# Side-chain replacements in a nanobody directed at a TfoX domain

A surface that mixes leucines, valines and methionines with arginines and aspartates poses a chemical problem: a binder must cover the nonpolar groups without stranding the charged ones away from water. Here that surface spans helices, strands and loops of a TfoX N-terminal domain-containing protein from Lysobacter, and the binder is a nanobody. All structures and effects on binding are computed, and none has been tested experimentally.

Target sequence: MPDSKPPRHIPRDGAFSGLSMPAVAHLLADGDRIVGGIARRYGEYALVLGGRVMASTESPGMAIAMLRHARVTLSSGPVPLSIDIAPDLQLPAMEEAASEGMELEAWLAALETERRERADGRGATRQ

Starting nanobody: QVKLQESGGGLVQPGGSLRLSCASSVPLDSIFLFGWYRQAPGKQRELVAGILLDGSTNYADSVKGRFTISRDDAKNTVFLQMNSLTTEDTAVYYCNAVRYEGWDFPHYWGQGTQVTVSS

Computed backbone of the complex, before any changes:
């Protein structure tokens, strides 16, 4: 019987409630209440909203882009939302952007375009 | 595809109460944000209340203390309890759900239910 993965290290700080994964970014309501963020796991970055993993990516830049998109989508909601990004996410994203020959903000804009195109392609394939 | 159906609207006198329901065609744990919005004639649609998957809630200042959003996962239904209604609450009320769908968070909307507060 193939068995489960080795036990994960469970950090005491920065972890999301109900998840055993360290947080590298937070989505904040009212400036201080954690409602989501990005967790680090097994060489991947997971988007967490409401205590649930919603998506994962190996790209630190795409993780930030997805979190920014979530913030924009949710900001039509009842409270202002903000993002707090730890160096453990920001530095790898800057390195990724540099490998593409870009500053971080330009790289994130390109990734948002890619995200939108994937969403549009999902709609287009329905015809 | 997520289909949402609002119910519970109607005519009520000032100071009265109504409870709106929003039935979802999918389990609520696949939806990370529900919102109630309203649109009065000649006005833009505005957010009234929201509830996240973790149960946390937020409200527009104009309804805070009078309205309560809640969810019942067993019934696949989100509710808006509306107390101490005034004529300013007259509007079509819409349910909104935000779902994760592969690199995007599309919004789904119901068709709306009319709430009319008049003496």
């Amino acid at each position: 019987m193939p068995d489960s993965k080795p036990p994960r290290h469970i950090p005491r700080d920065g972890a999301f409630s109900g998840l055993s994964m360290p947080a590298v970014a937070h989505l904040l309501a009212d400036g201080d209440r954690i409602v989501g963020g990005i967790a680090r796991r097994y060489g991947e970055y997971a988007l967490v909203l409401g205590g649930r993993v919603m998506a994962s990516t190996e790209s630190p830049g795409m993780a930030i882009a997805m979190l920014r998109h979530a913030r924009v989508t949710l900001s039509s909601g009842p409270v202002p939302l903000s993002i707090d990004i730890a160096p453990d996410l920001q530095l790898p994203a800057m390195e990724e952007a540099a490998s593409e020959g870009m500053e971080l903000e330009a790289w994130l804009a390109a990734l948002e375009t890619e995200r939108r195109e994937r969403a549009d392609g999902r709609g287009a394939t329905r015809q | 595809q997520v289909k949402l159906q609002e119910s519970g609207g109607g005519l009520v006198q000032p100071g009265g109460s109504l409870r709106l329901s929003c039935a979802s065609s999918v389990p609520l744990d696949s939806i990370f944000l529900f919102g109630w919005y309203r649109q009065a004639p000649g006005k833009q649609r505005e957010l009234v209340a929201g509830i996240l998957l973790d149960g946390s809630t937020n409200y527009a200042d104009s309804v805070k203390g009078r309205f309560t959003i809640s969810r019942d996962d067993a019934k696949n239904t989100v509710f808006l309890q509306m107390n101490s209604l005034t004529t300013e609450d007259t509007a079509v009320y819409y349910c909104n759900a935000v779902r994760y769908e592969g690199w995007d968070f599309p919004h789904y909307w119901g068709q709306g239910t009319q709430v009319t507060v008049s003496s």

Numbering is sequential along each chain, with no antibody scheme. Residues belong to the binder unless assigned to the target. Each design is built on and compared with the baseline, the best sequence so far.

## 1. Y100I and D104S

Once Y100I and D104S are introduced in CDR3, binding is expected to fall sharply. Y100 originally rests on target M54 and A55, while D104 hydrogen-bonds to target H69 and forms a salt bridge with target R115. The variant has no reliable pose, and the lost ring and lost charge are both plausible causes.

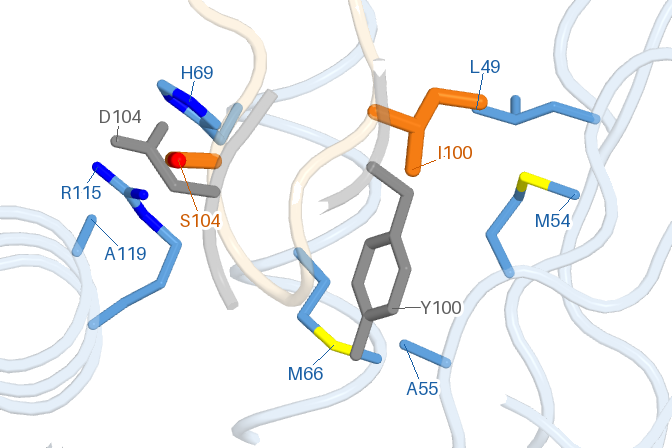
Y100I and D104S near target M54, A55, H69 and R115, with old side chains gray, new ones orange and target residues blue. Throughout, dashed lines are the polar contacts of just the one model drawn; the text goes by what most predictions agree on, which may be fewer bonds.

## 2. W103N

W103N probably makes a worse binder. This CDR3 tryptophan lies against target M62, M66, R115 and R118, and asparagine yields no dependable placement. A small amide presumably cannot cover the methionines and arginine stems as an indole does.

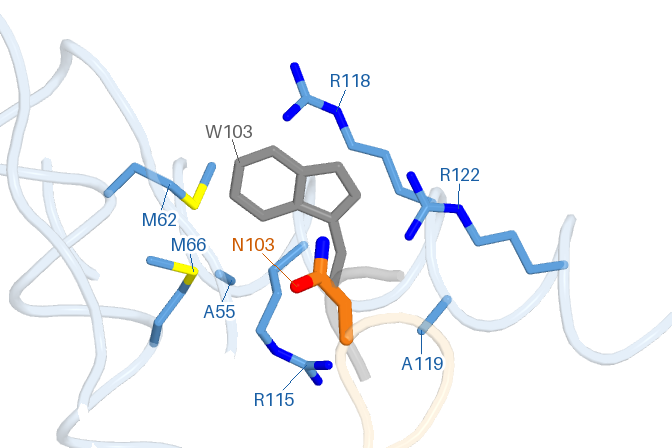
W103N beside target M62, M66, R115 and R118.

## 3. N58L and W103L

The binding outlook for N58L with W103L is likely neutral, and the baseline stays. In CDR2, L58 keeps target P78 and trades target V79 for R33. L103 leaves the methionines but touches target P11 and R118, retaining the backbone hydrogen bond to target R115. Nonpolar character may matter more at 103 than aromaticity, although N58L could mask a cost.

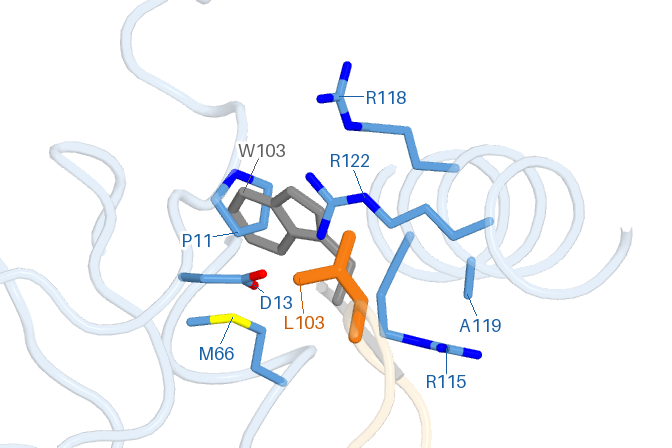
W103L near target P11, R115 and R118.

## 4. F32V and Y100H

With F32V and Y100H, binding is expected to stay level, so neither is retained. In CDR1, valine still reaches target L49 and L74. H100 gives up target A55 but hydrogen-bonds to the backbone of target M54, perhaps offsetting contacts that W103 loses with target R115 and R118.

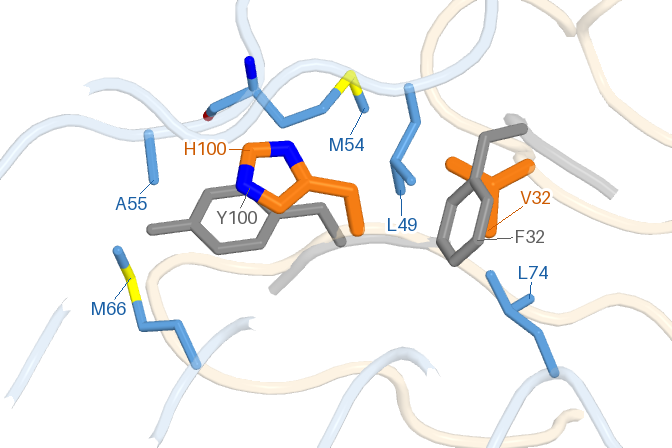
F32V and Y100H with target L49, M54, A55 and L74.

## 5. N58L and G102N

N58L with G102N probably gives a better binder, which becomes the baseline. L58 keeps target V79 and releases P78. In CDR3, where glycine made no lasting contact, N102 hydrogen-bonds to the backbone of target R118. The backbones of D54 and T57 also gain bonds to target G50 and R33, respectively. These polar links may explain the gain, but neither replacement is isolated.

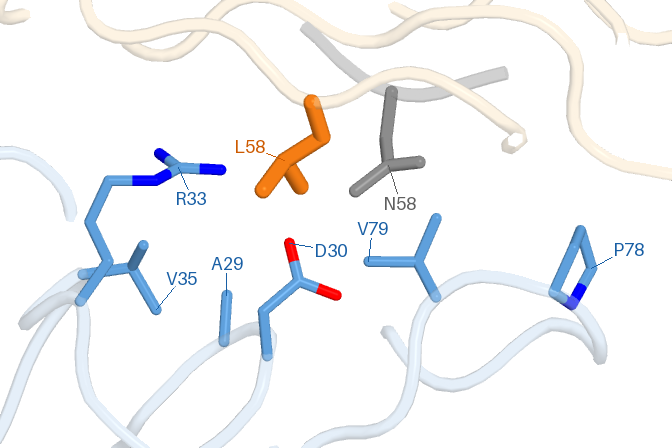
N58L near target R33, P78 and V79.

## 6. S56D and Y100F

For S56D with Y100F, the binding outlook is likely negative. In CDR2, D56 turns a marginal contact with target R33 into a salt bridge. F100 preserves packing on target M54, A55 and M66, but lacks the hydroxyl that bonds to target D13 in this baseline. That loss, or the cost of desolvating aspartate, may outweigh the new ion pair.

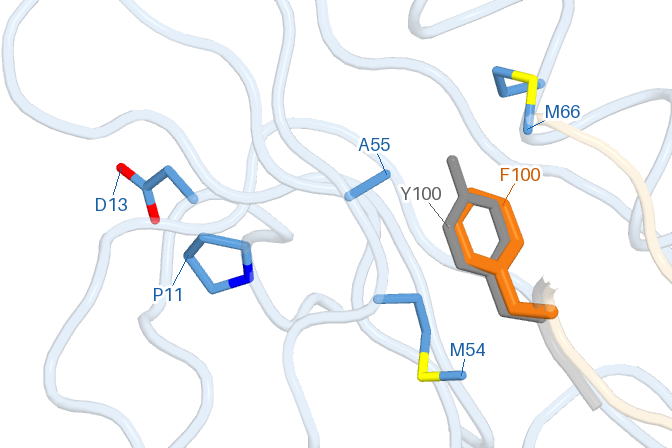
Y100F beside target D13, M54, A55 and M66.

## 7. D104I and F105W

Combining D104I and F105W is expected to weaken binding greatly. No credible pose emerges. Isoleucine cannot reproduce the polar bonds to target H69 and R115, and tryptophan may be too large for the space F105 fills among target L47, L49, H69, A70 and T73.

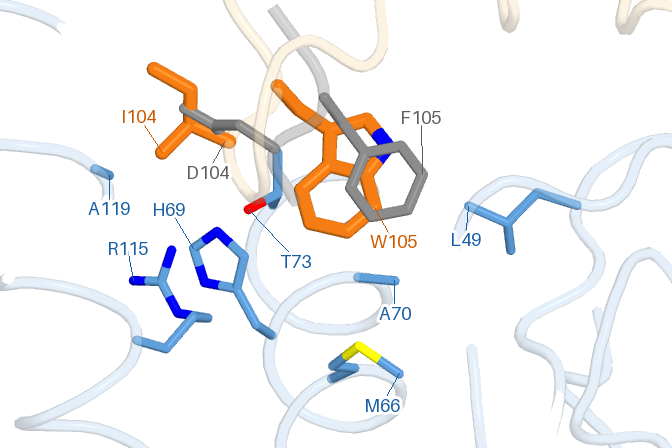
D104I and F105W among target L49, H69, A70, T73 and R115.

## 8. Y100N and D104Y

Y100N with D104Y is probably a much worse binder, again without a trustworthy pose. One replacement removes the ring from the target's M54 and M66, and the other puts a bulky neutral group where a carboxylate met target R115. Either could be responsible.

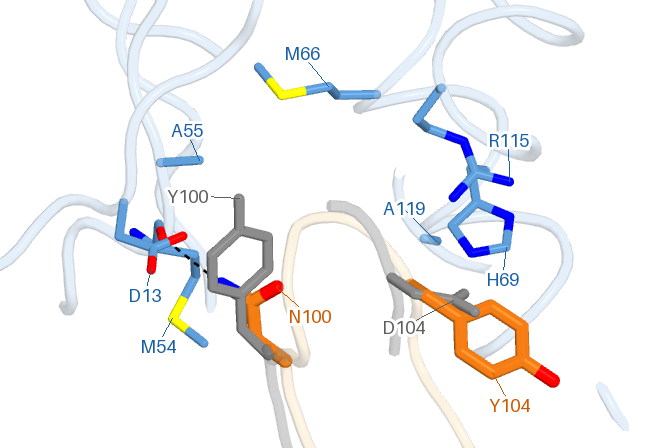
Y100N and D104Y near target D13, M54, M66, H69 and R115.

## 9. F32Y and N102Y

The outlook for F32Y with N102Y is a large predicted loss of binding. Y32 keeps target M54 but leaves L49 and L74, perhaps because its hydroxyl suits leucines poorly. Y102 forfeits the bond to target R118 and finds no steady partner. The backbone bonds of D54 and W103 also disappear.

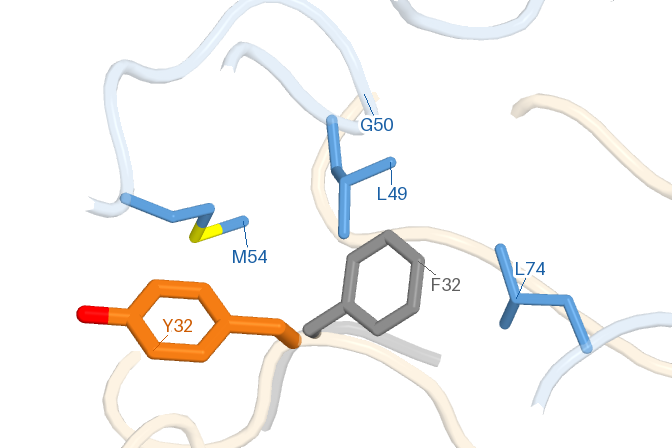
F32Y beside target L49, M54 and L74.

## 10. L52F and S56N

Once L52F and S56N are placed in CDR2, binding is expected to rise substantially, and this design becomes the baseline. F52 covers target V35 and G50 as leucine did, possibly more fully. Whereas serine only grazed target R33, N56 lies against target R33 and V35 and hydrogen-bonds to the backbone of target I34. An amide suits an exposed strand edge, though the two contributions cannot be separated.

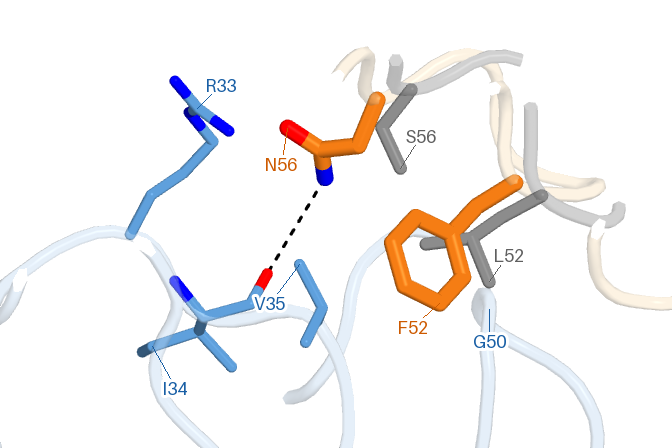
L52F and S56N with target R33, I34, V35 and G50.

## 11. L53W and H107K

L53W with H107K probably binds far less well. In the baseline, L53 of CDR2 leans on target R52, and H107 of CDR3 hydrogen-bonds to the backbone of target T73. The variant cannot be placed with confidence, so crowding by tryptophan and an ill-suited lysine charge remain conjectures.

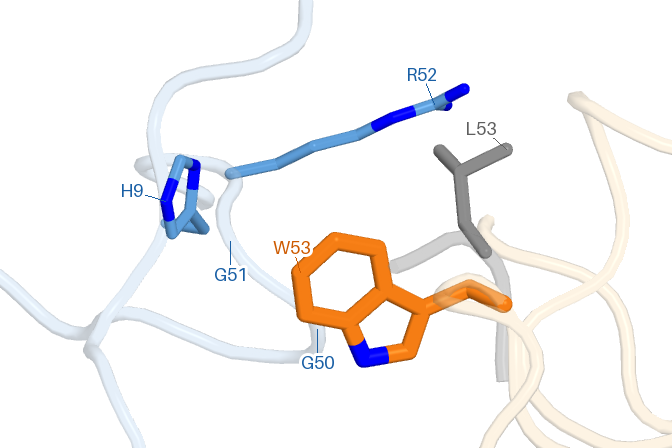
L53W near target G50, G51 and R52.

## 12. F32V and F52S

The binding outlook for F32V with F52S is likely very negative. V32 only brushes target L49, M54 and L74, S52 loses target V35 and G50, and the pose shifts. Because F32V is tolerated in design 4, suspicion falls on the loss of nonpolar bulk at 52, or on shrinking both residues together.

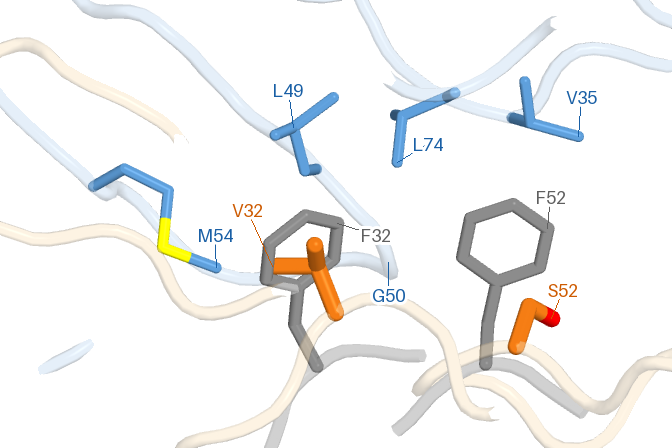
F32V and F52S with target V35, L49, G50, M54 and L74.

## 13. E101R

With E101R, binding is expected to hold steady, and the baseline is unchanged. Neither side chain makes a persistent target contact at this CDR3 position, which probably explains why reversing the charge matters so little. A new hydrogen bond from H107 to target T73 brings no evident benefit.

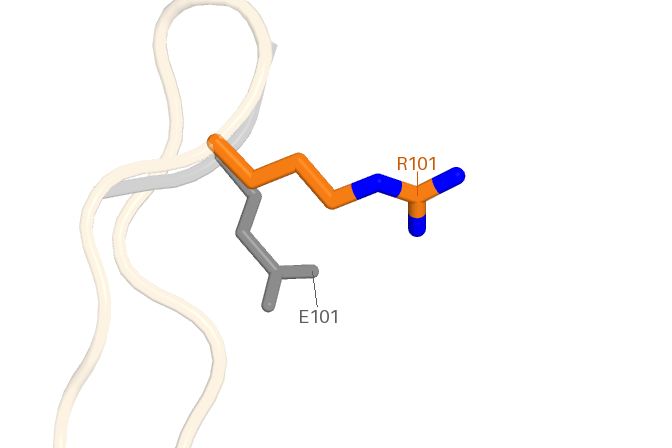
E101R, with no target residue close enough to be drawn.

## 14. Y100A and F105I

Y100A with F105I is probably a far weaker binder. A100 retains target M54 but loses A55 and M66, while I105 retains target H69, A70 and T73 but loses L47 and L49. Both shorter side chains apparently leave nonpolar surface uncovered, and N56 also loses its bond to target I34.

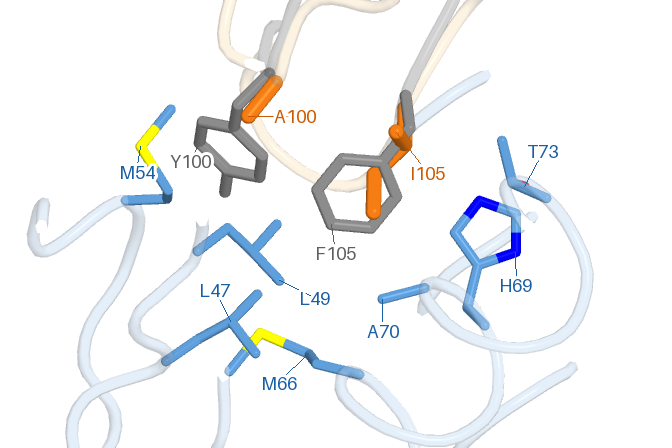
Y100A and F105I among target L47, L49, M54, M66 and H69.

## 15. F32L

For F32L, the binding outlook is likely positive, and it enters the baseline. Leucine keeps target L49 and L74 while releasing M54. Y100 regains its hydrogen bond to target D13, and W103 trades target M62 for I10. The smaller side chain may let CDR3 settle differently, since its own contacts do not explain the gain.

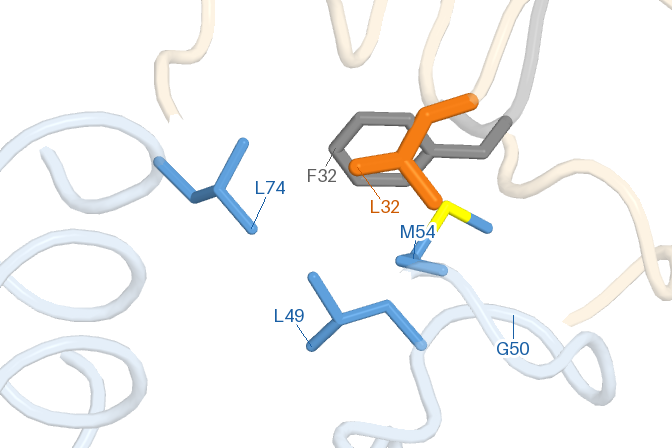
F32L beside target L49, M54 and L74.

## 16. E101D and D104P

Introducing E101D and D104P is expected to reduce binding severely. D101, like glutamate, has no steady partner. P104 keeps target A119 and bonds to target H69 through its backbone, but the salt bridge is gone. The pose shifts, and N56 loses its bonds to target R33 and I34. Given the tolerance at 101, proline is the likelier cause, through lost charge or backbone constraint.

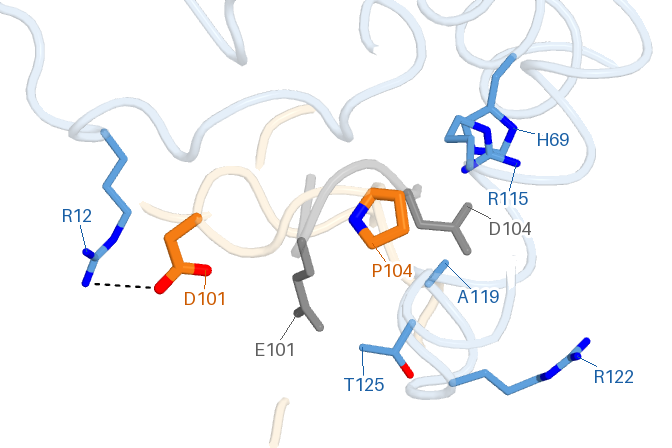
E101D and D104P near target H69, R115 and A119.

## The resulting interface

The best sequence is design 15, which carries F32L, L52F, S56N, N58L and G102N. It has a confidently modeled interface and is predicted to bind far better than the starting nanobody.

Final nanobody: QVKLQESGGGLVQPGGSLRLSCASSVPLDSILLFGWYRQAPGKQRELVAGIFLDGNTLYADSVKGRFTISRDDAKNTVFLQMNSLTTEDTAVYYCNAVRYENWDFPHYWGQGTQVTVSS

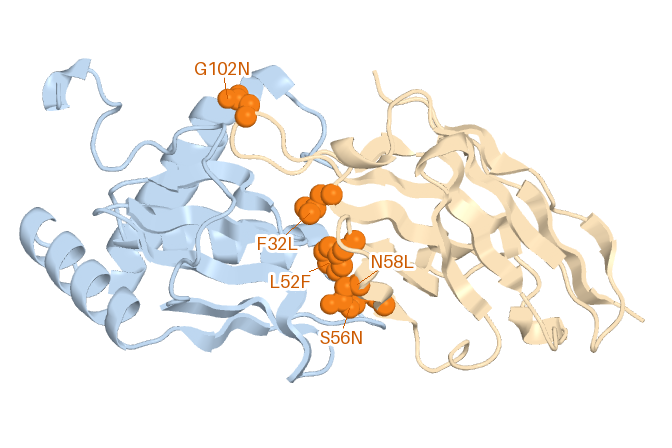
The final complex, with the target pale blue, the binder pale orange and side chains that differ from the start as orange spheres.

In CDR3, the predictions favor tyrosine at 100 for target D13, M54 and M66, nonpolar bulk at 103 beside target R118, aspartate at 104 for target H69 and R115, and phenylalanine at 105 against target L49 and A70. Asparagine at 102 reaches the target backbone, while 101 tolerates either charge. In CDR1, leucine at 32 suits target L49 and L74. In CDR2, they favor phenylalanine at 52 over target V35, with asparagine at 56 on the neighboring strand edge and leucine at 58 on target V79.

The predictions disfavor removing the carboxylate at 104, placing small polar residues at 52 or 103, replacing the ring at 100 with a nonaromatic group, and resizing 105. Apart from W103N, these cautions rest on paired replacements and are correspondingly less certain.